Interviewer: The target is a GIY-YIG domain-containing protein: MFYVYVLKCRDDSLYTGYTNDIKKRLKMHNDGKASKYTRSRRPVKLIAQWPFKNKSEAMKHEIKFKALPRKEKIKSIERCF

The starting binder is an antibody Fv: VH: QVQLQESGPGLVKPSETLSLTCTVSGFSIELSDWHWVRQAPGKGLEWLGVIGLLGHPFYNTPFTSRLTISVDTSKNQFSLKLSSVTAADTAVYYCARQIVNRFNHWGQGTLVTVSS VL: EIVLTQSPDFQSVTPKEKVTITCRASQSVLDQLHWYQQKPDQSPKLLIKHPDAPNSGIPSRFSGSGSGTDFTLTINSLEAEDAATYYCQQTLETPRTFGQGTKLEIK

The predicted pose of the binder on its target:
Amino acid sequence: MFYVYVLKCRDDSLYTGYTNDIKKRLKMHNDGKASKYTRSRRPVKLIAQWPFKNKSEAMKHEIKFKALPRKEKIKSIERCF
Amino acid sequence: QVQLQESGPGLVKPSETLSLTCTVSGFSIELSDWHWVRQAPGKGLEWLGVIGLLGHPFYNTPFTSRLTISVDTSKNQFSLKLSSVTAADTAVYYCARQIVNRFNHWGQGTLVTVSS
Amino acid sequence: EIVLTQSPDFQSVTPKEKVTITCRASQSVLDQLHWYQQKPDQSPKLLIKHPDAPNSGIPSRFSGSGSGTDFTLTINSLEAEDAATYYCQQTLETPRTFGQGTKLEIK
Repeated sequence: MFYVYVLKCRDDSLYTGYTNDIKKRLKMHNDGKASKYTRSRRPVKLIAQWPFKNKSEAMKHEIKFKALPRKEKIKSIERCF
Repeated sequence: QVQLQESGPGLVKPSETLSLTCTVSGFSIELSDWHWVRQAPGKGLEWLGVIGLLGHPFYNTPFTSRLTISVDTSKNQFSLKLSSVTAADTAVYYCARQIVNRFNHWGQGTLVTVSS
Repeated sequence: EIVLTQSPDFQSVTPKEKVTITCRASQSVLDQLHWYQQKPDQSPKLLIKHPDAPNSGIPSRFSGSGSGTDFTLTINSLEAEDAATYYCQQTLETPRTFGQGTKLEIK
């Protein structure tokens, strides 16, 4: 099982990635051990994820989601935090 | 404001296909994750599956062989088809919109009875 | 699959009492735990999210707490309108799962 996931960073920016272990990956982000981008923008919150049976499908979805304009990404998650 | 409304037949014969539609108003269906949840009479909530932001469906394991969730963007609707139904599929069916990993908007629910 | 176990299954309560409902996860769900209220013949309504933030328009008598595996919904001064079934839900992993429900009735 693979997940494409979206994090909301402290500065309200979005980070998109993929993983086979959501719990481990989120801990790594908040420990500052996952990505340079999220390390300086902690804490991060999980706001969306999509499951896939294999890595190839997850990577295709990740590419499509990253290509969306920020306004469309924000509409999908609503501004009711 | 976002509103969801389930529609479809309230009675389905055993072995046939249960078919429901959720009509979404106040928001574009392309911009959210959309879920189906059911509740057997007197029982708890059971998650059936989702159709994701980019049209990717995912089904709960017991339903993978019988369940199809699809989107019709031109009608701003998503639908559920559950094949080979039995009395165990009698339930109230809800559609729901996911926002930030929780279900903020729910339809009113529609009872589907599986009976001969 | 992550199993959520609520306690109690049922409680008969007097207005103005403090009510506590627990939800225990079979493995850590981090902060990805939410509470729904379902009144008779109605759809569920989002009550508390992540697991301590009230949804918009929720009365201040409702609060949530916890993290990891142990979560609590508290109603600090029960109103008659709070008679409902309460469900916890985890959204960390697929499948999304709900607790079995806690039914509150007014004495």

Where do they meet?

Designer: Along the target strand carrying Leu46 to Phe52, and neighbouring helices and loops. Binder residues are marked VH or VL, unmarked residues are the target's, and numbering is sequential along each chain. All structures and binding outcomes here are predictions, and experiments might disagree.

Interviewer: VH Val100 touches Ile47, and VL Leu30 touches Lys23 and Leu26. Would VH V100Y with VL L30F be worth keeping?

Designer: Not especially; predicted binding barely changes. The tyrosine adds Ile77 and Glu78 and the phenylalanine adds Lys27, but VL Ser28 loses its hydrogen bond to Lys23, perhaps cancelling the gains. The starting design remains the running best.

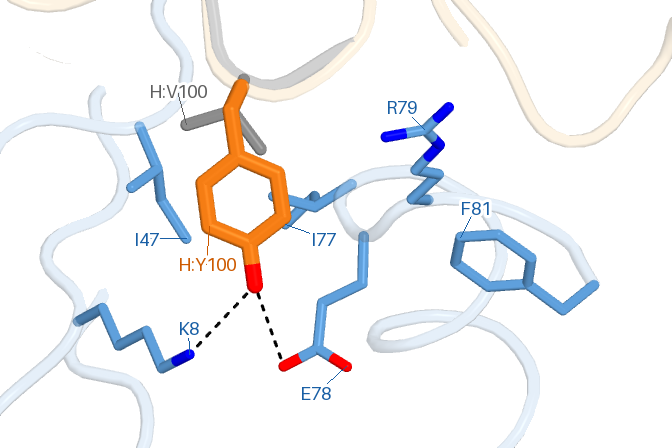
VH V100Y near Ile47, Ile77 and Glu78, with the old side chain gray, the new orange and target residues blue. These views use one predicted model apiece and draw its polar contacts as dashes; the text goes by what most predictions agree on, which may be fewer bonds.

Interviewer: VH His56 hydrogen-bonds to Pro51's backbone and touches Phe52, while VL Thr94 rests on Tyr3 and Pro51. Does VH H56S with VL T94G retain less affinity than the running best?

Designer: Yes, it is predicted to retain less. Serine keeps only Phe52, and glycine only a backbone hydrogen bond to Tyr3. The smaller residues probably leave this patch underfilled.

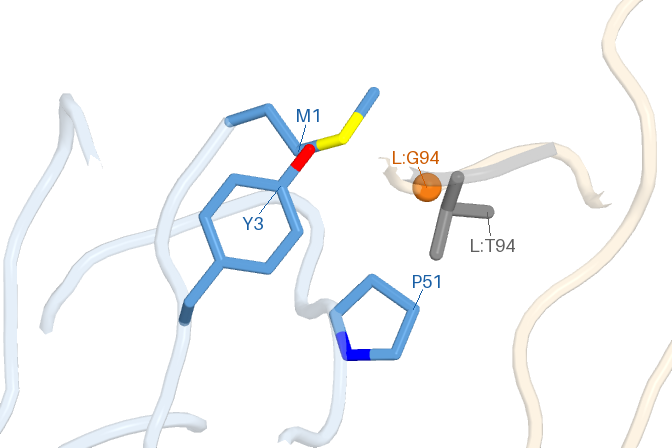
VL T94G near Tyr3 and Pro51.

Interviewer: VH Gly52 grazes Trp50. In what direction, if any, would VH G52Q move binding?

Designer: Upward, by prediction, so it joins the running best. Glutamine lies against Trp50 and Pro51 and takes over the hydrogen bond to Pro51's backbone from VH His56. It apparently fills space that glycine leaves empty.

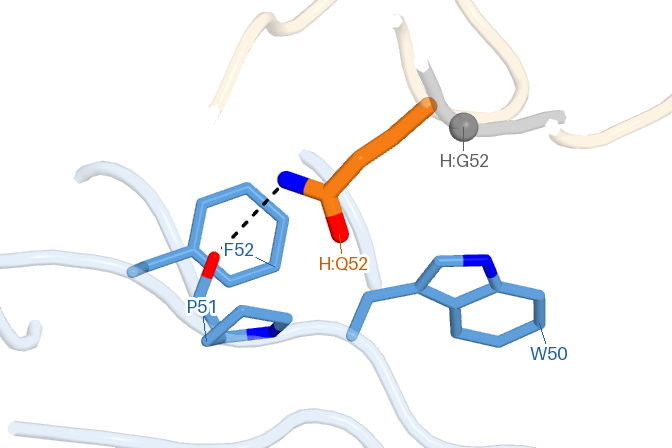
VH G52Q near Trp50, Pro51 and Phe52.

Interviewer: VH Phe58 covers Met1, Pro51 and Phe52. Would VH F58M be worth adopting?

Designer: No, modelled binding declines. Methionine keeps Met1 and Pro51 but loses Phe52, suggesting that a flexible chain cannot replace the contact between aromatic rings.

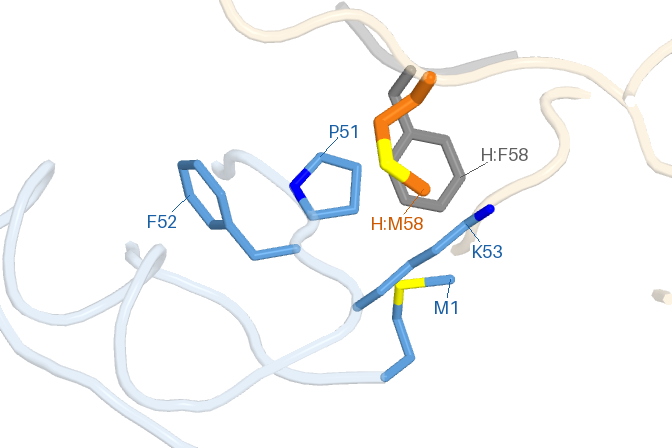
VH F58M near Met1, Pro51 and Phe52.

Interviewer: VL Asp31 makes no lasting contact with the target. Does the VL D31S candidate retain less affinity?

Designer: Yes, its computed affinity is lower. Serine makes no lasting contact either, and VH Leu31 gains one with Lys75, so the contacts don't explain the decline.

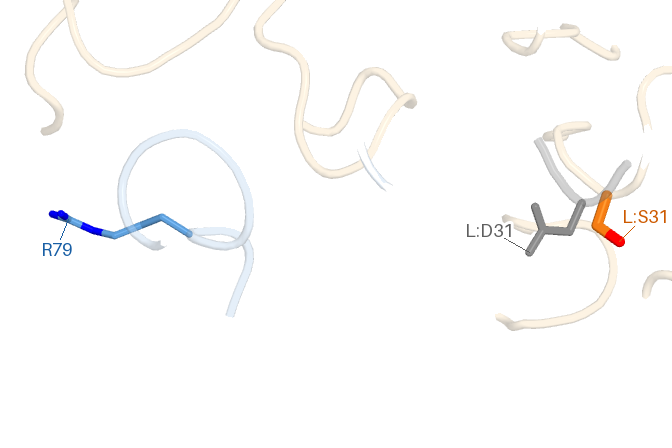
VL D31S, shown with Arg79.

Interviewer: VH Asp33 lies against Trp50 and hydrogen-bonds to it, while VH Arg97 just brushes Lys75. Which way would VH D33L with VH R97A move binding?

Designer: Sharply downward, in the prediction. Leucine touches Trp50 without the bond, alanine engages nothing, and VH Leu53 loses Trp50 and Phe65, despite gains elsewhere. The missing hydrogen bond may matter, but neither replacement is tested alone.

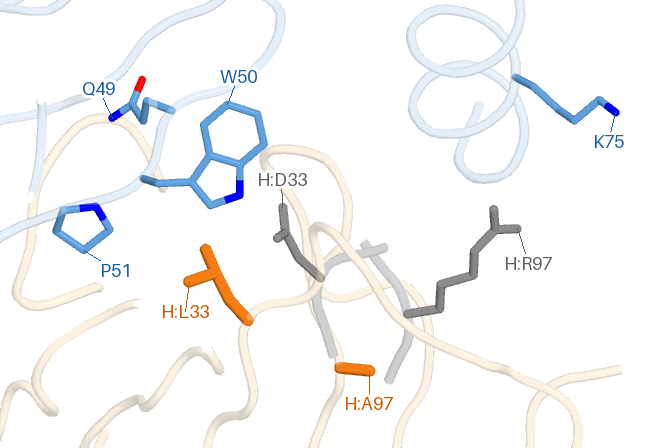
VH D33L and VH R97A, shown with Trp50 and Lys75.

Interviewer: VH Phe58 and VL Thr94 both touch Pro51, and reach Phe52 and Tyr3 respectively. Would VH F58E with VL T94V be worth keeping?

Designer: No, predicted binding falls steeply. The candidate cannot be placed reliably on the target, so its contacts are unknown. Putting a charge against a nonpolar patch is one plausible cause.

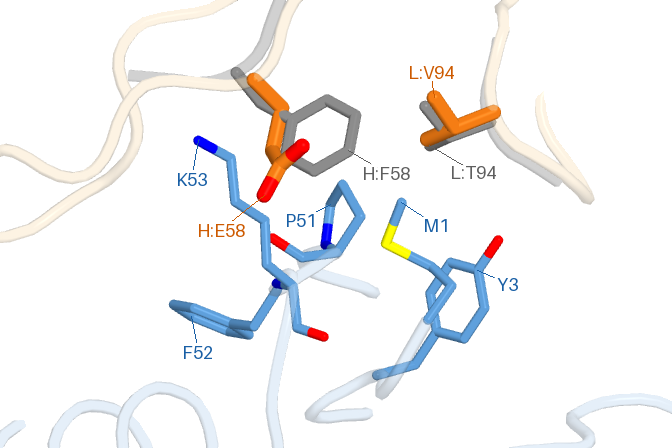
VH F58E and VL T94V, shown with Tyr3, Pro51 and Phe52.

Interviewer: VH His56 touches Phe52, and the backbone of VL Ser28 hydrogen-bonds to Lys23. Does VH H56W with VL S28Y hold less affinity than the running best?

Designer: Yes, it is expected to hold less. Tryptophan adds Glu57, but tyrosine loses the Lys23 bond, and packing on Trp50 and Lys23 thins elsewhere. The added bulk may displace neighbours.

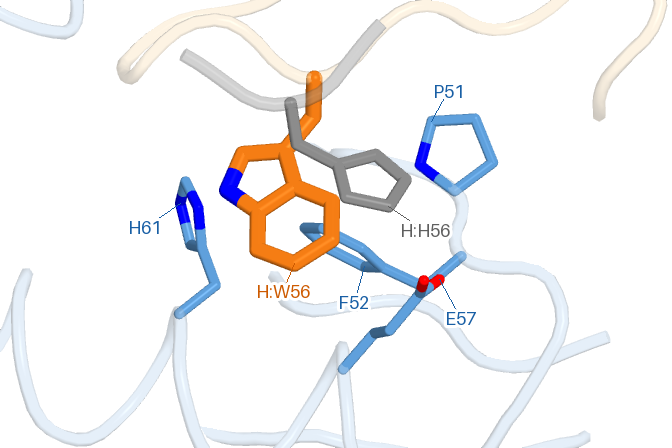
VH H56W near Phe52 and Glu57.

Interviewer: VH Leu54 touches His61 and Lys64. VL Gln32 contacts Leu46 and bonds to its backbone, and VL Glu93 skims Tyr3, Ile22, Lys23 and Gln49. Where would VH L54F, VL Q32Y and VL E93L together move binding?

Designer: Upward, as modelled, and all three are carried forward. Phenylalanine adds Phe65 and Leu68, tyrosine keeps the Leu46 bond and adds Leu26, and leucine stays peripheral. VH Val100 gains a backbone hydrogen bond with Ile77, though VL Leu30 loses its packing. Fuller coverage of nonpolar surface probably helps, but the credit belongs to the set.

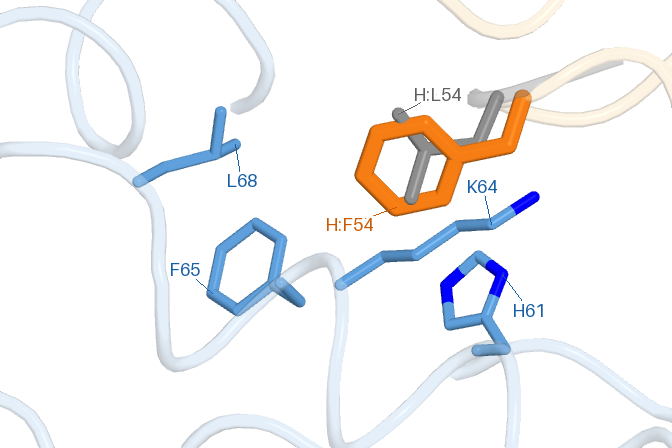
VH L54F near His61, Lys64, Phe65 and Leu68.

Interviewer: VH Ser32 grazes Ser76, and VH Phe54 now sits among His61, Lys64, Phe65 and Leu68. Would VH S32G with VH F54W be worth adopting?

Designer: Not especially; computed binding hardly moves, so neither is kept. Both positions retain their partners, suggesting that the larger ring fits but finds nothing more to grip.

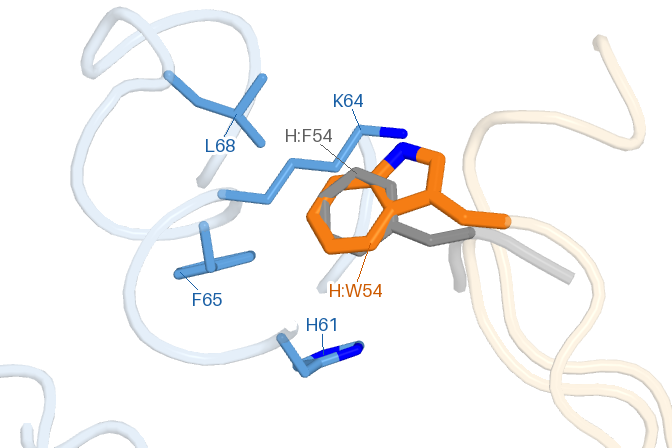
VH F54W near His61, Lys64, Phe65 and Leu68.

Interviewer: At that same helical patch, does VH F54H retain less affinity?

Designer: Yes, far less is predicted. Histidine keeps only Lys64. Since leucine, phenylalanine and tryptophan are all accommodated, the patch seems to need hydrophobic bulk, which a small polar ring lacks.

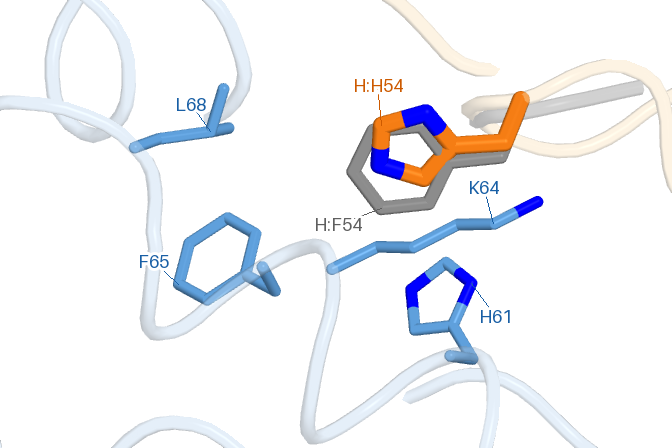
VH F54H near His61, Lys64, Phe65 and Leu68.

Interviewer: VH Asp33 hydrogen-bonds to Trp50, and VH Asn101 to Gln49. In what direction would VH D33I with VH N101T move binding?

Designer: Downward, by prediction. Isoleucine still touches Trp50 but cannot bond to it, and threonine has no stable partner. Two polar interactions disappear, apparently with too little in return.

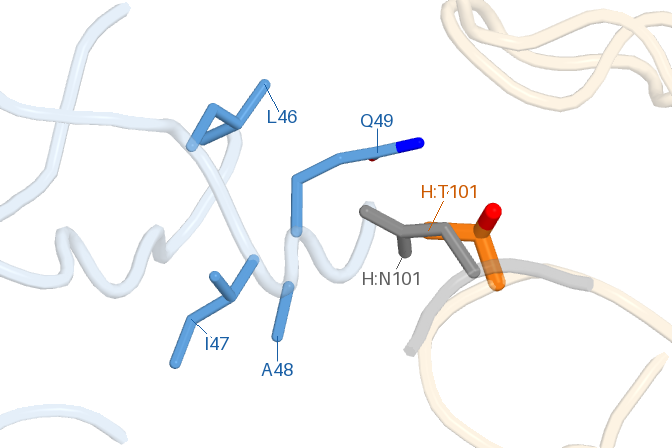
VH N101T, shown with Leu46 through Gln49.

Interviewer: VL Tyr32 touches Leu26 and Leu46, VL Leu92 touches Ile22 and Lys23, and VL Leu93 skims Tyr3, Ile22 and Gln49. Would VL Y32R, VL L92F and VL L93F be worth keeping?

Designer: No, modelled binding declines. Arginine keeps the Leu46 backbone bond but loses the packing. VL Phe92 adds Leu46, while VL Phe93 only brushes Lys23. VH Val100 also loses Ile47 and its Ile77 bond, so the combination may unsettle both chains.

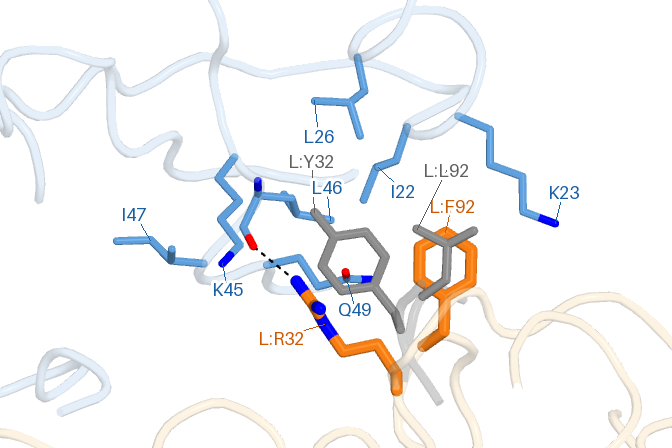
VL L92F and VL Y32R near Ile22, Lys23, Leu26 and Leu46.

Interviewer: VH Arg102 has no consistent target partner. Does the VH R102Y candidate retain less affinity?

Designer: No, predicted affinity is about the same, and the running best stands. Tyrosine finds no partner either. VH Asn101 loses its Gln49 bond, hinting that this bond contributes little.

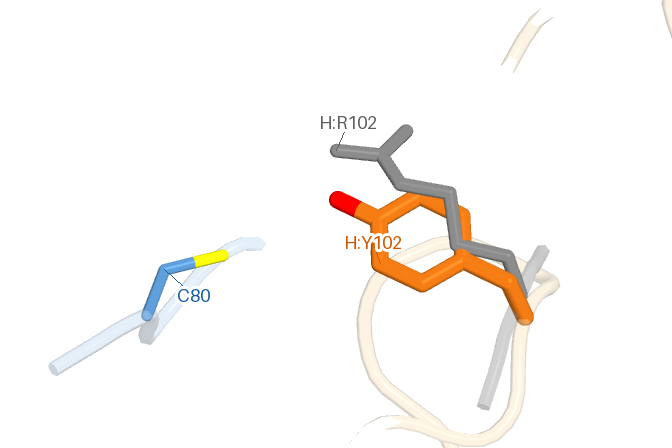
VH R102Y, shown with Cys80.

Interviewer: VH Leu31 grazes Glu72 and Ser76, and VH His56 touches Phe52 and Glu57. VH Val100 contacts Ile47 and Glu78 and bonds to Ile77. Which way would VH L31V, VH H56G and VH V100L move binding?

Designer: Far downward, as computed. Valine merely brushes Arg79, glycine loses both partners, and leucine keeps only Glu78. VH Leu53 also comes off Trp50 and Phe65. The damage probably reflects several losses together.

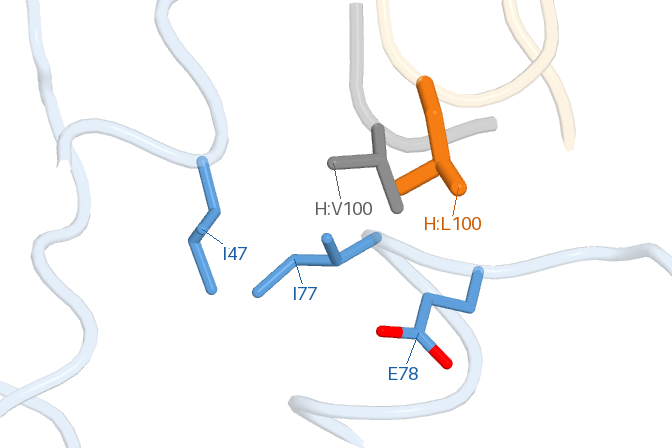
VH V100L near Ile47, Ile77 and Glu78.

Interviewer: With VH Val100 on Ile47 and Glu78, and VH Asn101 bonded to Gln49, would VH V100I plus VH N101L be worth keeping?

Designer: Yes, predicted binding improves, and both are kept. Isoleucine preserves valine's contacts, including the backbone bond, and adds packing against Ile77. Leucine lies across Leu46, Ile47 and Ala48. Together, these nonpolar contacts seem to outweigh the Gln49 bonds lost from VH Asn101 and VL Thr91.

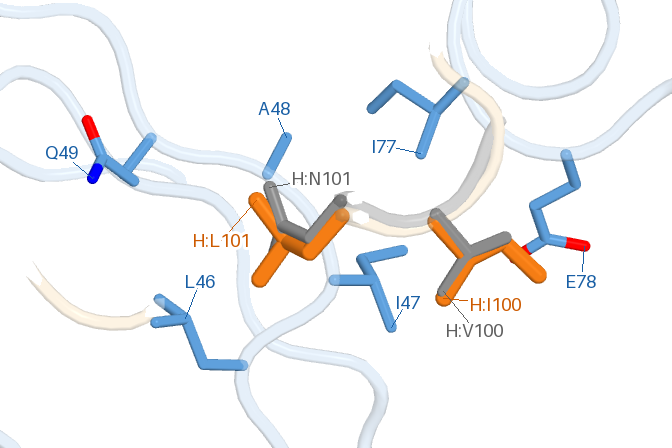
VH V100I and VH N101L near Leu46, Ile47, Ala48 and Ile77.

Interviewer: Which design is best overall?

Designer: That candidate, which is predicted to bind far better than the start, with a confidently modelled interface. It carries VH G52Q, L54F, V100I and N101L, plus VL Q32Y and E93L: VH: QVQLQESGPGLVKPSETLSLTCTVSGFSIELSDWHWVRQAPGKGLEWLGVIQLFGHPFYNTPFTSRLTISVDTSKNQFSLKLSSVTAADTAVYYCARQIILRFNHWGQGTLVTVSS VL: EIVLTQSPDFQSVTPKEKVTITCRASQSVLDYLHWYQQKPDQSPKLLIKHPDAPNSGIPSRFSGSGSGTDFTLTINSLEAEDAATYYCQQTLLTPRTFGQGTKLEIK

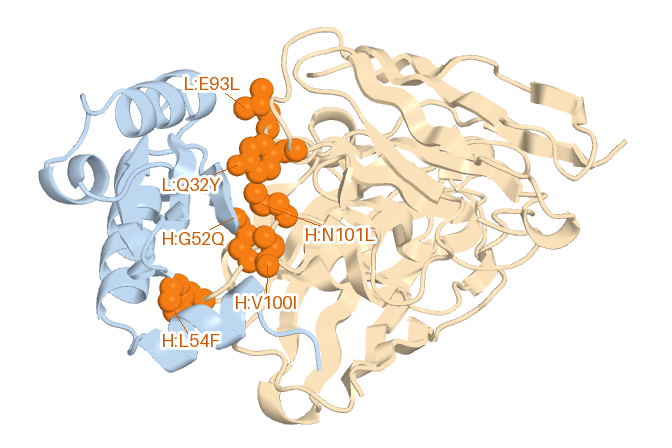
The final complex, with the target pale blue, the binder pale orange and changed side chains as orange spheres.

Interviewer: What does this target want from a binder?

Designer: The predictions favor nonpolar packing supported by hydrogen bonds, often to the target's backbone. Single replacements give the clearest evidence: glutamine at VH 52 against Trp50 and Pro51, a large hydrophobic ring at VH 54 against Phe65 and Leu68, and phenylalanine at VH 58 against Phe52.

Combined replacements suggest isoleucine and leucine at VH 100 and 101 around Ile47, and tyrosine at VL 32 on Leu46. They also favor keeping VH Asp33 for its Trp50 bond, VH His56 on Phe52, VL Ser28 on Lys23 and VL Thr94 on Tyr3.

The predictions argue against a small polar ring at VH 54, shrinking contact residues to glycine, and probably a charge at VH 58. Extra bulk does not reliably help, and even a residue without lasting contacts, such as VL Asp31, may be costly to replace.